Researcher: How does a small helical protein grip a surface where exposed aromatic rings and prolines lie beside polar groups that need hydrogen-bond partners? The target is an effector binding domain-containing protein from Undibacterium.

Target sequence: MKQQQIAGFYVSGPCVRTTNAAETGPNGRIPGLWGSFFASQPDLSQSMYGVYSHYASDLHGEFNVTAGVKADIDTTPGVHIQSGSYLAFPAQGTMPDAIIQTWQTIWEHFAQQHDYERAYGTDFEEYLGPESGIIYIGIKPRSV

Starting binder: MFEEIYRKVKERFERYGLPDVKEEDIELVARGLLSLRENGKIKSDEGEEFLIDIVVAQKKVPR

Computed backbone of the complex, before any changes:
């Protein structure tokens, strides 16, 4: 895990609005989102991204999910990755387990107190290949 | 070929404890994958499995 400064960039792809609670049940929207992304014939020679944005509050509220690829220009639909400070969590190993285990590490990390907390601006997963991914969590100085 | 891709997606979701995904969403994933395969964008079964596993990972964990 490394703290990293990220200059913002654009991710082009379809978007849905959902909650963590909704995604545990039959009305979850994430599988259909990825179906739509695949049907759009993306360029698979580059990283694919799952982007979490427009949080209504925190992990308990609504947020947007975008499935997409990095783009040089703002195309519709899409999302802008906020520039700022992130924690980068490497997810090395066989998918999907590498991503699942890395999210568990992320939850354990933020269950402890640090000088920073989750910003709930943009968070994103980068899928580099079948055994390589990175999860980026936006952070800000901890409020007292 | 669609039926085989559909079965692969459904079985993978079930393996990871995702039996509640609606059939219409499994169909959307499978048709997207079929379209990619027909246009030469999926080069191997392993490449297809990777795409399915992205969907599994995305669905499986909260944010």
């Amino acid at each position: 895990m490394k703290q990293q400064q990220i200059a913002g960039f654009y991710v082009s792809g379809p978007c849905v609005r959902t909650t963590n609670a909704a995604e545990t049940g039959p009305n979850g929207r994430i599988p259909g989102l990825w179906g739509s992304f695949f049907a759009s014939q993306p360029d698979l020679s580059q990283s694919m991204y799952g982007v979490y944005s427009h949080y209504a509050s925190d992990l308990h509220g609504e947020f947007n999910v975008t499935a997409g690829v990095k783009a040089d220009i703002d195309t519709t639909p899409g999302v802008h990755i906020q520039s700022g400070s992130y924690l980068a969590f490497p997810a090395q190993g066989t998918m999907p387990d590498a991503i699942i285990q890395t999210w568990q590490t992320i939850w354990e990390h933020f269950a402890q107190q640090h000088d920073y907390e989750r910003a709930y601006g943009t968070d994103f997963e980068e899928y580099l290949g079948p055994e390589s991914g990175i999860i980026y969590i936006g952070i800000k100085p901890r409020s007292v | 070929m669609f039926e085989e891709i559909y079965r692969k997606v459904k079985e993978r979701f079930e393996r990871y404890g995702l039996p509640d995904v609606k059939e219409e969403d499994i169909e959307l994933v499978a048709r997207g994958l079929l379209s990619l395969r027909e246009n030469g964008k999926i080069k191997s079964d392993e490449g297809e499995e990777f795409l399915i596993d992205i969907v599994v990972a995305q669905k499986k964990v909260p944010r």

Modeller: Every structure and outcome here comes from computed models and their scores, not from experiment. Mutated residues belong to the binder, and the residues they touch belong to the target. Each mutant is compared with the reference, the best design so far, and its mutations are kept only if it becomes the new reference.

Researcher: Val29 grazes Pro31, Gly35 and Phe38, while Ala57 rests on Pro96 and Ile99. What does p.Val29Phe+p.Ala57Lys do?

Modeller: Predicted binding is weaker. Phe29 reaches Trp34 and Lys57 forms a salt bridge with Glu125, but binder Tyr16 loses Asp97. The larger side chains may shift the binder.

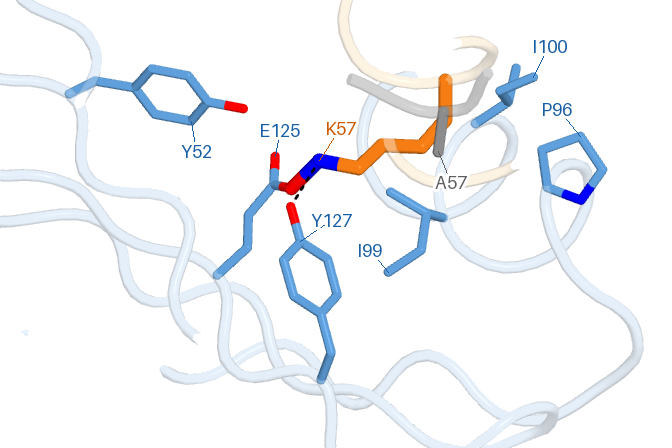
The p.Ala57Lys site near Pro96, Ile99 and Glu125, with the old side chain gray, the new one orange and target residues blue. Dashes in these pictures mark polar contacts in a single prediction; the text counts only contacts that most of the models share.

Researcher: And p.Phe13Tyr+p.Leu33Arg? Phe13 brushes Pro31, and Leu33 lies against Phe38.

Modeller: It scores far below the reference. Tyr13 still only brushes Pro31, and Arg33 finds no lasting partner. Losing nonpolar cover on Phe38 may contribute.

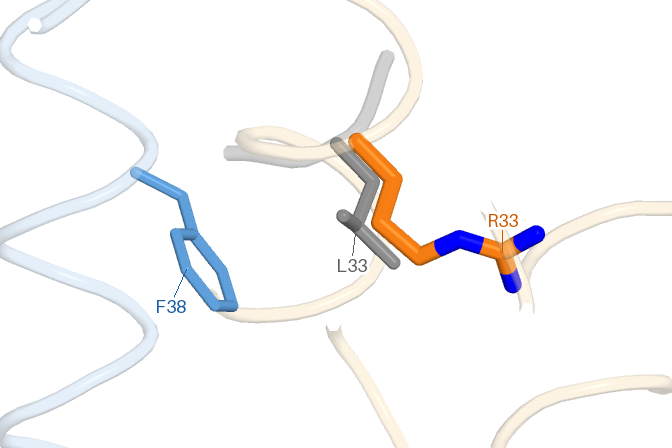
The p.Leu33Arg site beside target Phe38.

Researcher: What about p.Lys22Met+p.Leu33Ile, where Lys22 touches Pro26 and Leu33 touches Phe38?

Modeller: The score is essentially unchanged. Both contacts survive, suggesting that similar hydrocarbon surfaces can stand in.

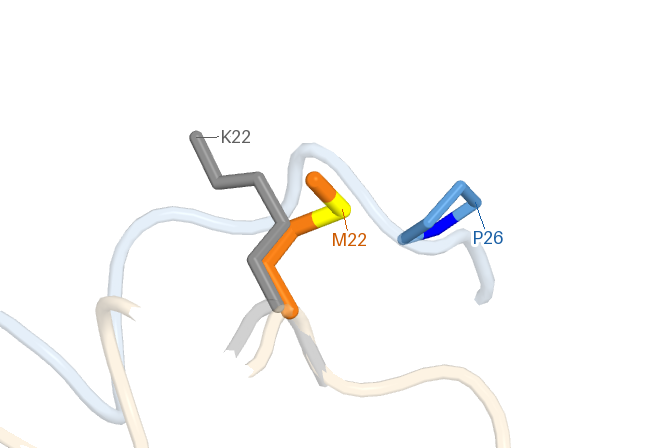
The p.Lys22Met site beside target Pro26.

Researcher: Phe50, in the third helix, contacts Met48, Met95, Gly129 and Pro130, and Asp53 contacts Met95 and Pro96. How does p.Phe50Gln+p.Asp53Trp fare?

Modeller: It scores level with the reference. Gln50 leaves both methionines but hydrogen-bonds to the Gly129 backbone, perhaps compensating. Trp53 gains no new partners.

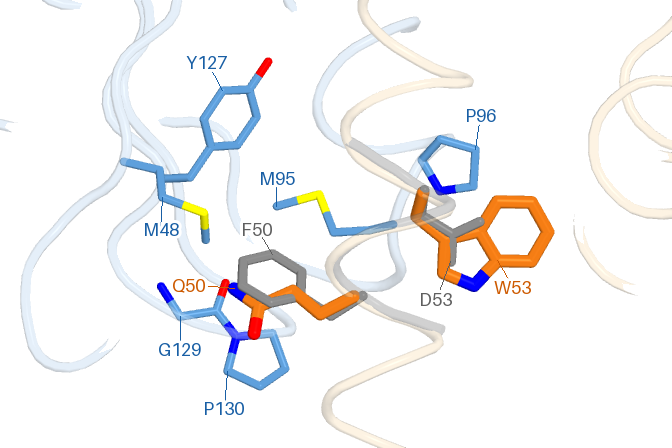
The p.Phe50Gln+p.Asp53Trp sites near Met48, Met95, Pro96 and Gly129.

Researcher: Terminal Arg63 bonds to Asn20, Arg118 and Tyr52, lies against Trp103 and pairs with Glu125. What of p.Phe50Tyr+p.Arg63His, which also replaces the ring by Met48 and Met95?

Modeller: Predicted binding is stronger, and this becomes the reference. Tyr50 keeps the ring's contacts and adds a hydrogen bond to the Gly129 backbone. His63 retains Asn20, Tyr52 and Trp103 but loses Arg118 and the salt bridge. The added hydroxyl is a plausible cause, though neither mutation appears alone.

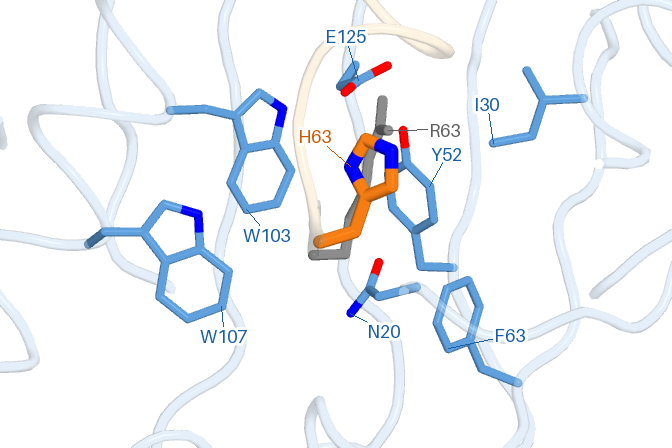
The p.Arg63His site among Asn20, Tyr52, Trp103 and Glu125.

Researcher: Leu36 touches Phe38, Gln41 and Leu44, and Tyr50 holds both methionines and Gly129. What follows from p.Leu36Tyr+p.Tyr50Leu?

Modeller: The modelled interaction gets much weaker. Tyr36 adds a bond to the Pro42 backbone, but Leu50 keeps only Met95 and Pro130. Giving up both ring and hydroxyl probably hurts.

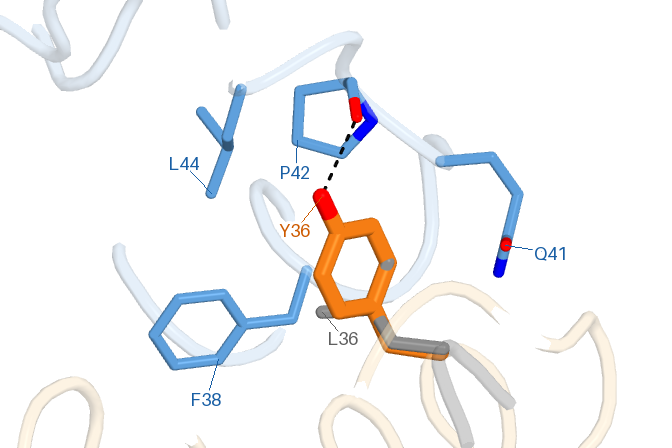
The p.Leu36Tyr site near Phe38, Gln41, Pro42 and Leu44.

Researcher: Gln58 hydrogen-bonds to Trp34, Tyr52 and Glu125. What if it changes along with Tyr50, the partner of Gly129, in p.Tyr50Met+p.Gln58His?

Modeller: That mutant is far inferior by the score. His58 preserves those bonds, while Met50 loses both methionines and the Gly129 bond. This points toward position 50, although histidine may also fit poorly.

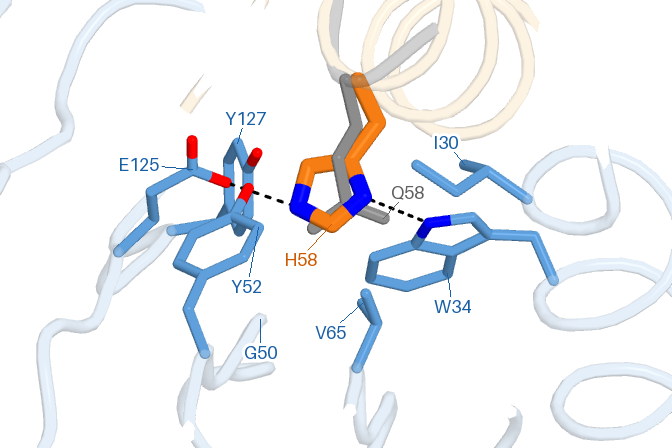
The p.Gln58His site among Trp34, Tyr52 and Glu125.

Researcher: In the second helix, Gly32 hardly reaches Gly35, Phe38 and Ala39. How about p.Gly32Ala+p.Gln58Thr, again replacing the glutamine bonded to Trp34, Tyr52 and Glu125?

Modeller: It scores above the reference and takes its place. Ala32 nestles against Phe38 and Ala39, and binder Asp25 and Leu28 gain contacts nearby. Thr58 keeps only Trp34. Alanine may fill a gap and steady the helix, but the two contributions cannot be separated.

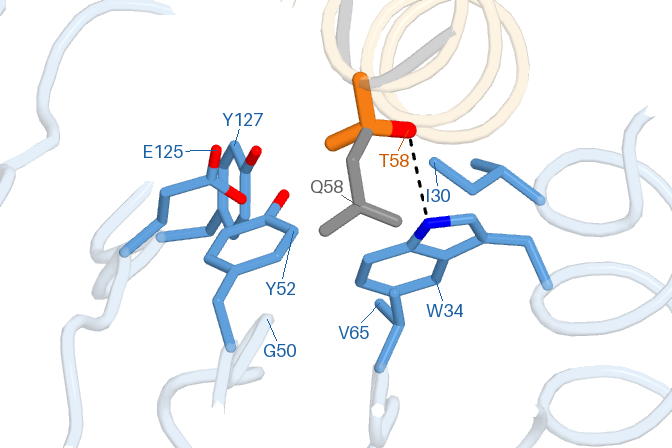
The p.Gln58Thr site among Trp34, Tyr52 and Glu125.

Researcher: Val21 sits on Pro31, and Ile54 on Trp34, Met48 and Tyr127. What does p.Val21Ile+p.Ile54Glu give?

Modeller: Weaker predicted binding. Ile21 keeps Pro31, but Glu54 loses Trp34. A carboxylate probably suits this hydrophobic patch poorly.

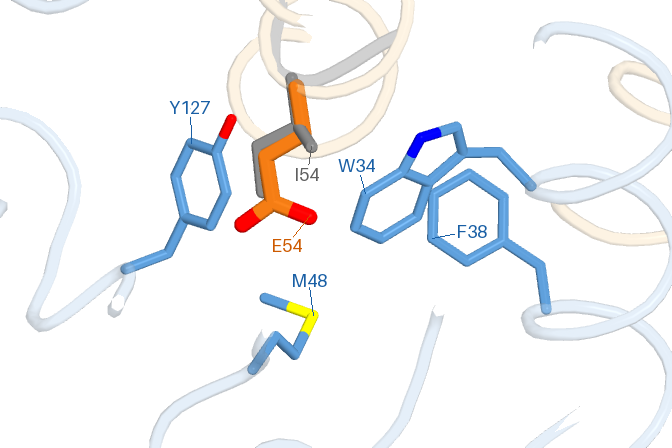
The p.Ile54Glu site near Trp34, Met48 and Tyr127.

Researcher: Thr58 bonds to Trp34, and His63 touches Asn20, Tyr52, Phe63 and Trp103. And p.Thr58Glu+p.His63Arg?

Modeller: The modelled interaction holds steady. Arg63 restores the Glu125 salt bridge, while Glu58 bonds to Tyr52 and Tyr127 but brings its negative charge near Glu125. Gains and costs may cancel.

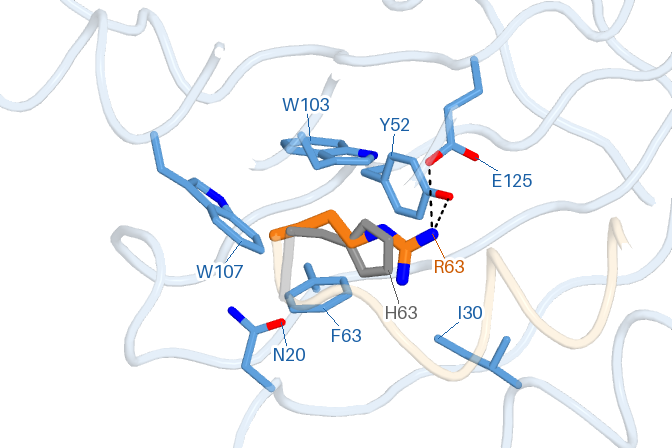
The p.His63Arg site among Asn20, Tyr52, Trp103 and Glu125.

Researcher: Asp20 touches Pro26, and Asp53 touches Met95 and Pro96. How does p.Asp20Tyr+p.Asp53Lys compare?

Modeller: It scores below the reference. Tyr20 adds Thr24 and Gly25, and Lys53 bonds to the Met95 backbone. However, binder Tyr16 loses Asp97 and Ile100, which may outweigh those gains.

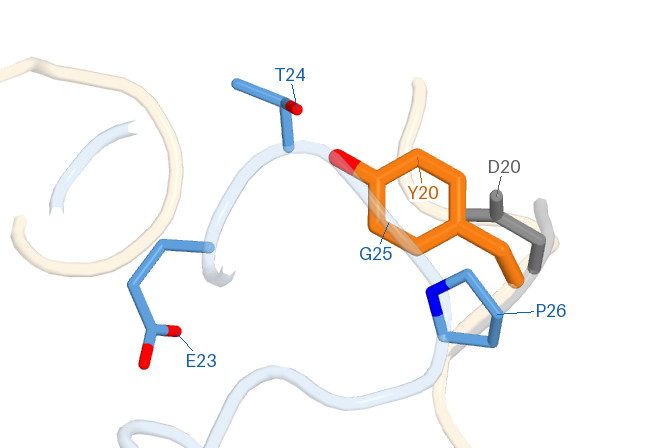
The p.Asp20Tyr site near Thr24, Gly25 and Pro26.

Researcher: In the tail, Val61 covers Ile100 and Trp103, and His63 bonds to Asn20 and Tyr52. What happens with p.Val61Gly+p.His63Met?

Modeller: The modelled interaction gets weaker. Gly61 scarcely reaches Trp103, Met63 cannot hydrogen-bond to Tyr52, and binder Pro62 loses Asn20 and its bond to Trp107. The tail probably loosens.

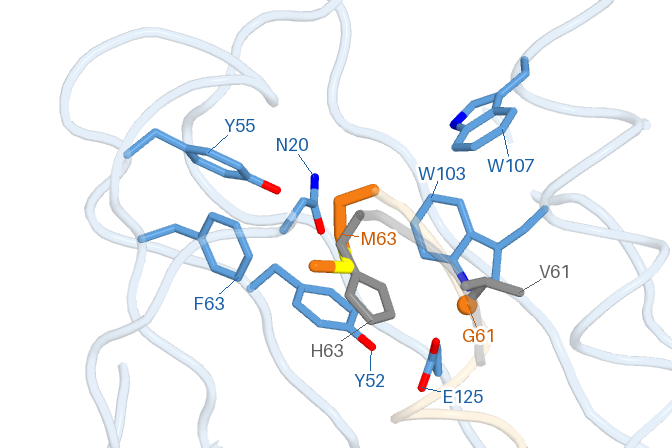
The p.Val61Gly+p.His63Met sites near Asn20, Tyr52, Trp103 and Trp107.

Researcher: Leu28 lies over target Gly32 and Gly35, and Asp53 over Met95 and Pro96. What about p.Leu28His+p.Asp53Asn?

Modeller: Predicted binding stays about the same. His28 bonds to Ser36 and Asn53 to the Met95 backbone. Such bonds may merely replace ones to water.

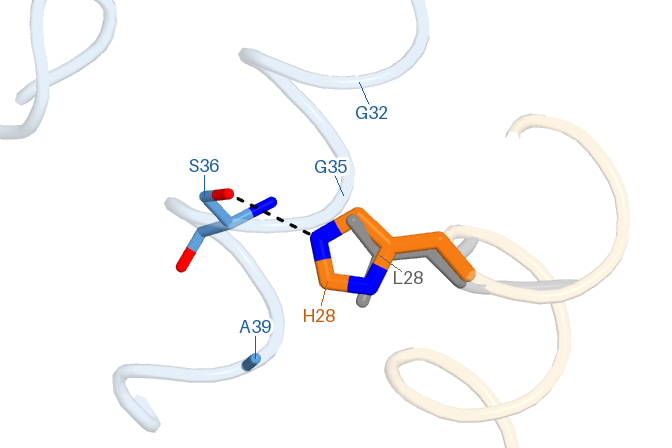
The p.Leu28His site near target Gly32, Gly35 and Ser36.

Researcher: And p.Asp25Asn+p.Ala32Ser? Asp25 meets target Pro31 and Gly32, and Ala32 meets Phe38 and Ala39.

Modeller: The score shows no real difference. Asn25 makes only faint contact, while Ser32 keeps alanine's partners and bonds to the Gly35 backbone. A small, uncharged residue seems to fit there.

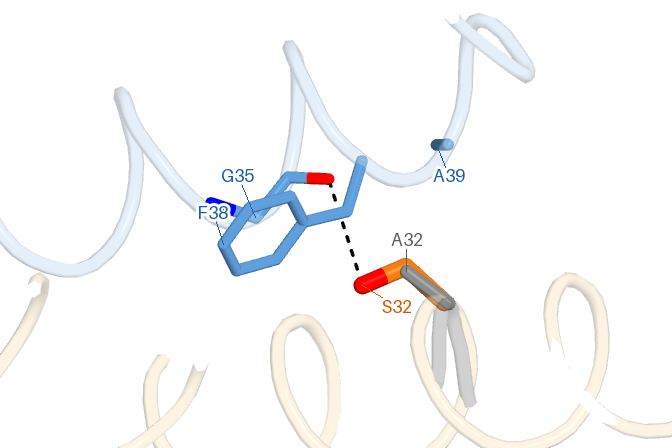
The p.Ala32Ser site near Gly35, Phe38 and Ala39.

Researcher: Lys59 pairs with Glu23, bonds to the Glu23 and Gly25 backbones and touches Pro31. What of p.Ala32Asp+p.Lys59Trp, which also alters the alanine against Phe38?

Modeller: Predicted binding is much weaker. Asp32 has no stable contact, and Trp59 keeps only Pro31. Either a charge beside Phe38 or the loss of lysine's polar bonds could be responsible.

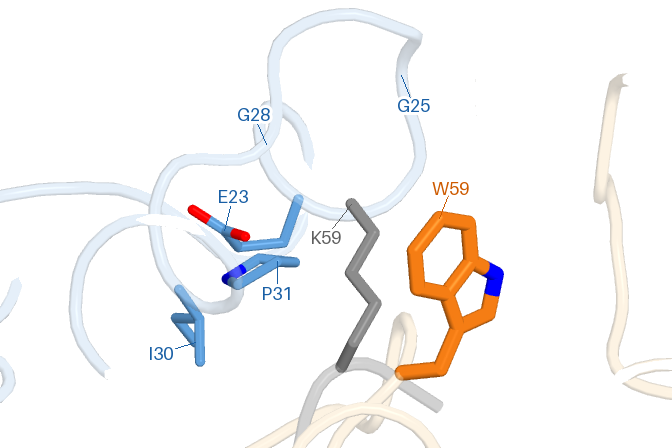
The p.Lys59Trp site near Glu23, Gly25 and Pro31.

Researcher: Tyr16 touches Pro96 and Ile100 and bonds to Asp97, while Leu51 touches Phe38 and Met48. How does p.Tyr16Phe+p.Leu51Arg do?

Modeller: It is comparable by the score. Phe16 keeps only Pro96, and Arg51 retains both partners, perhaps through its hydrocarbon stem. Losing Asp97 is therefore unlikely to explain the earlier declines by itself.

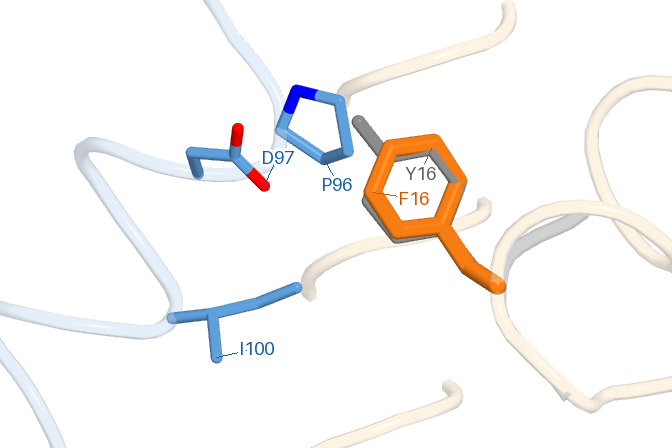
The p.Tyr16Phe site near Pro96, Asp97 and Ile100.

Researcher: Phe13 now rests on Pro31, and Leu36 on Phe38 and Gln41. What does p.Phe13Met+p.Leu36Lys do?

Modeller: It is inferior by the score. Met13 drops out of contact, Lys36 bonds to the Phe38 backbone but leaves Gln41, and binder Leu33 loses Phe38. Thinner nonpolar packing is a likely reason.

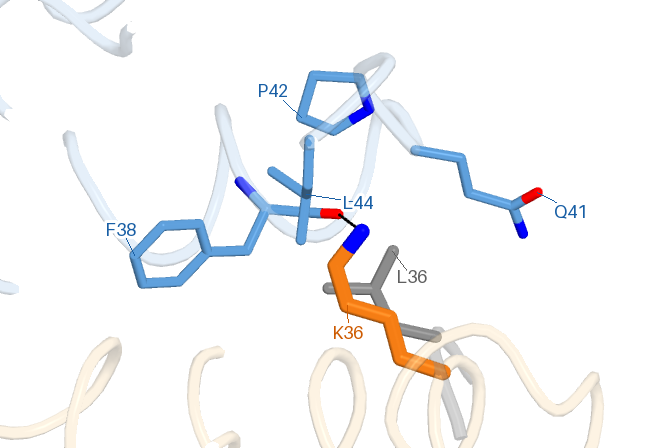
The p.Leu36Lys site near Phe38 and Gln41.

Researcher: Val55 fits among Pro31, Trp34 and Phe38, and His63 bonds to Asn20 and Tyr52. What about p.Val55Trp+p.His63Leu?

Modeller: It scores below the reference. Trp55 contacts only Pro31, suggesting that it is too bulky, and Leu63 lacks the hydrogen bond to Tyr52.

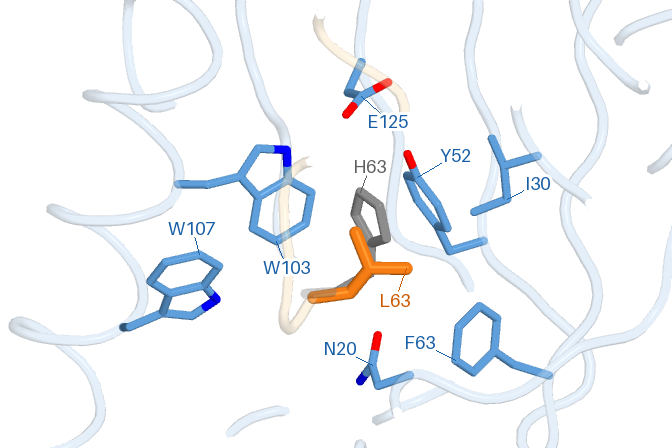
The p.His63Leu site among Asn20, Tyr52, Phe63 and Trp103.

Researcher: Which design comes out best overall?

Modeller: The one carrying p.Gly32Ala+p.Phe50Tyr+p.Gln58Thr+p.Arg63His. It scores above the start and its interface is confidently modelled, though real binding remains unknown.

Final binder: MFEEIYRKVKERFERYGLPDVKEEDIELVARALLSLRENGKIKSDEGEEYLIDIVVATKKVPH

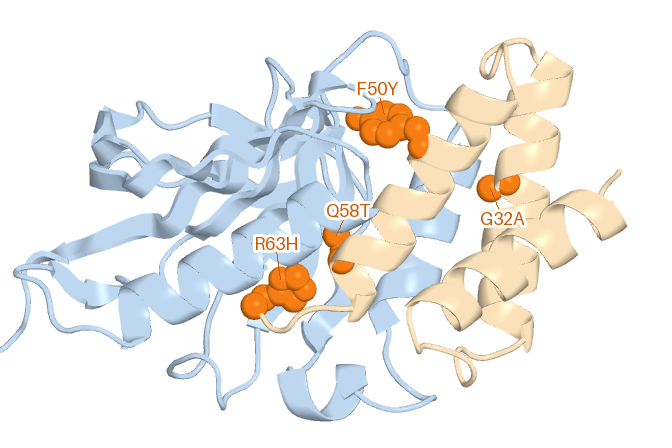
The final complex, with the target pale blue, the binder pale orange and side chains that differ from the start as orange spheres.

Researcher: What does this target want from a binder?

Modeller: The mutations come in pairs, so individual preferences are inferences. The third helix and tail carry much of the interface. There the predictions favor Tyr50, offering a ring to the target's methionines and a hydroxyl to its Gly129 backbone. They favor compact hydrophobic residues at binder positions 54, 55 and 61, Thr58 against target Trp34, Lys59 beside target Glu23, and a side chain at 63 that can hydrogen-bond to target Tyr52.

Around target Phe38, they favor a small, uncharged residue at binder position 32 and aliphatic ones at 33 and 36. They disfavor charges at those three positions or at 54, bulk at 55, glycine at 61, and leucine or methionine at 50.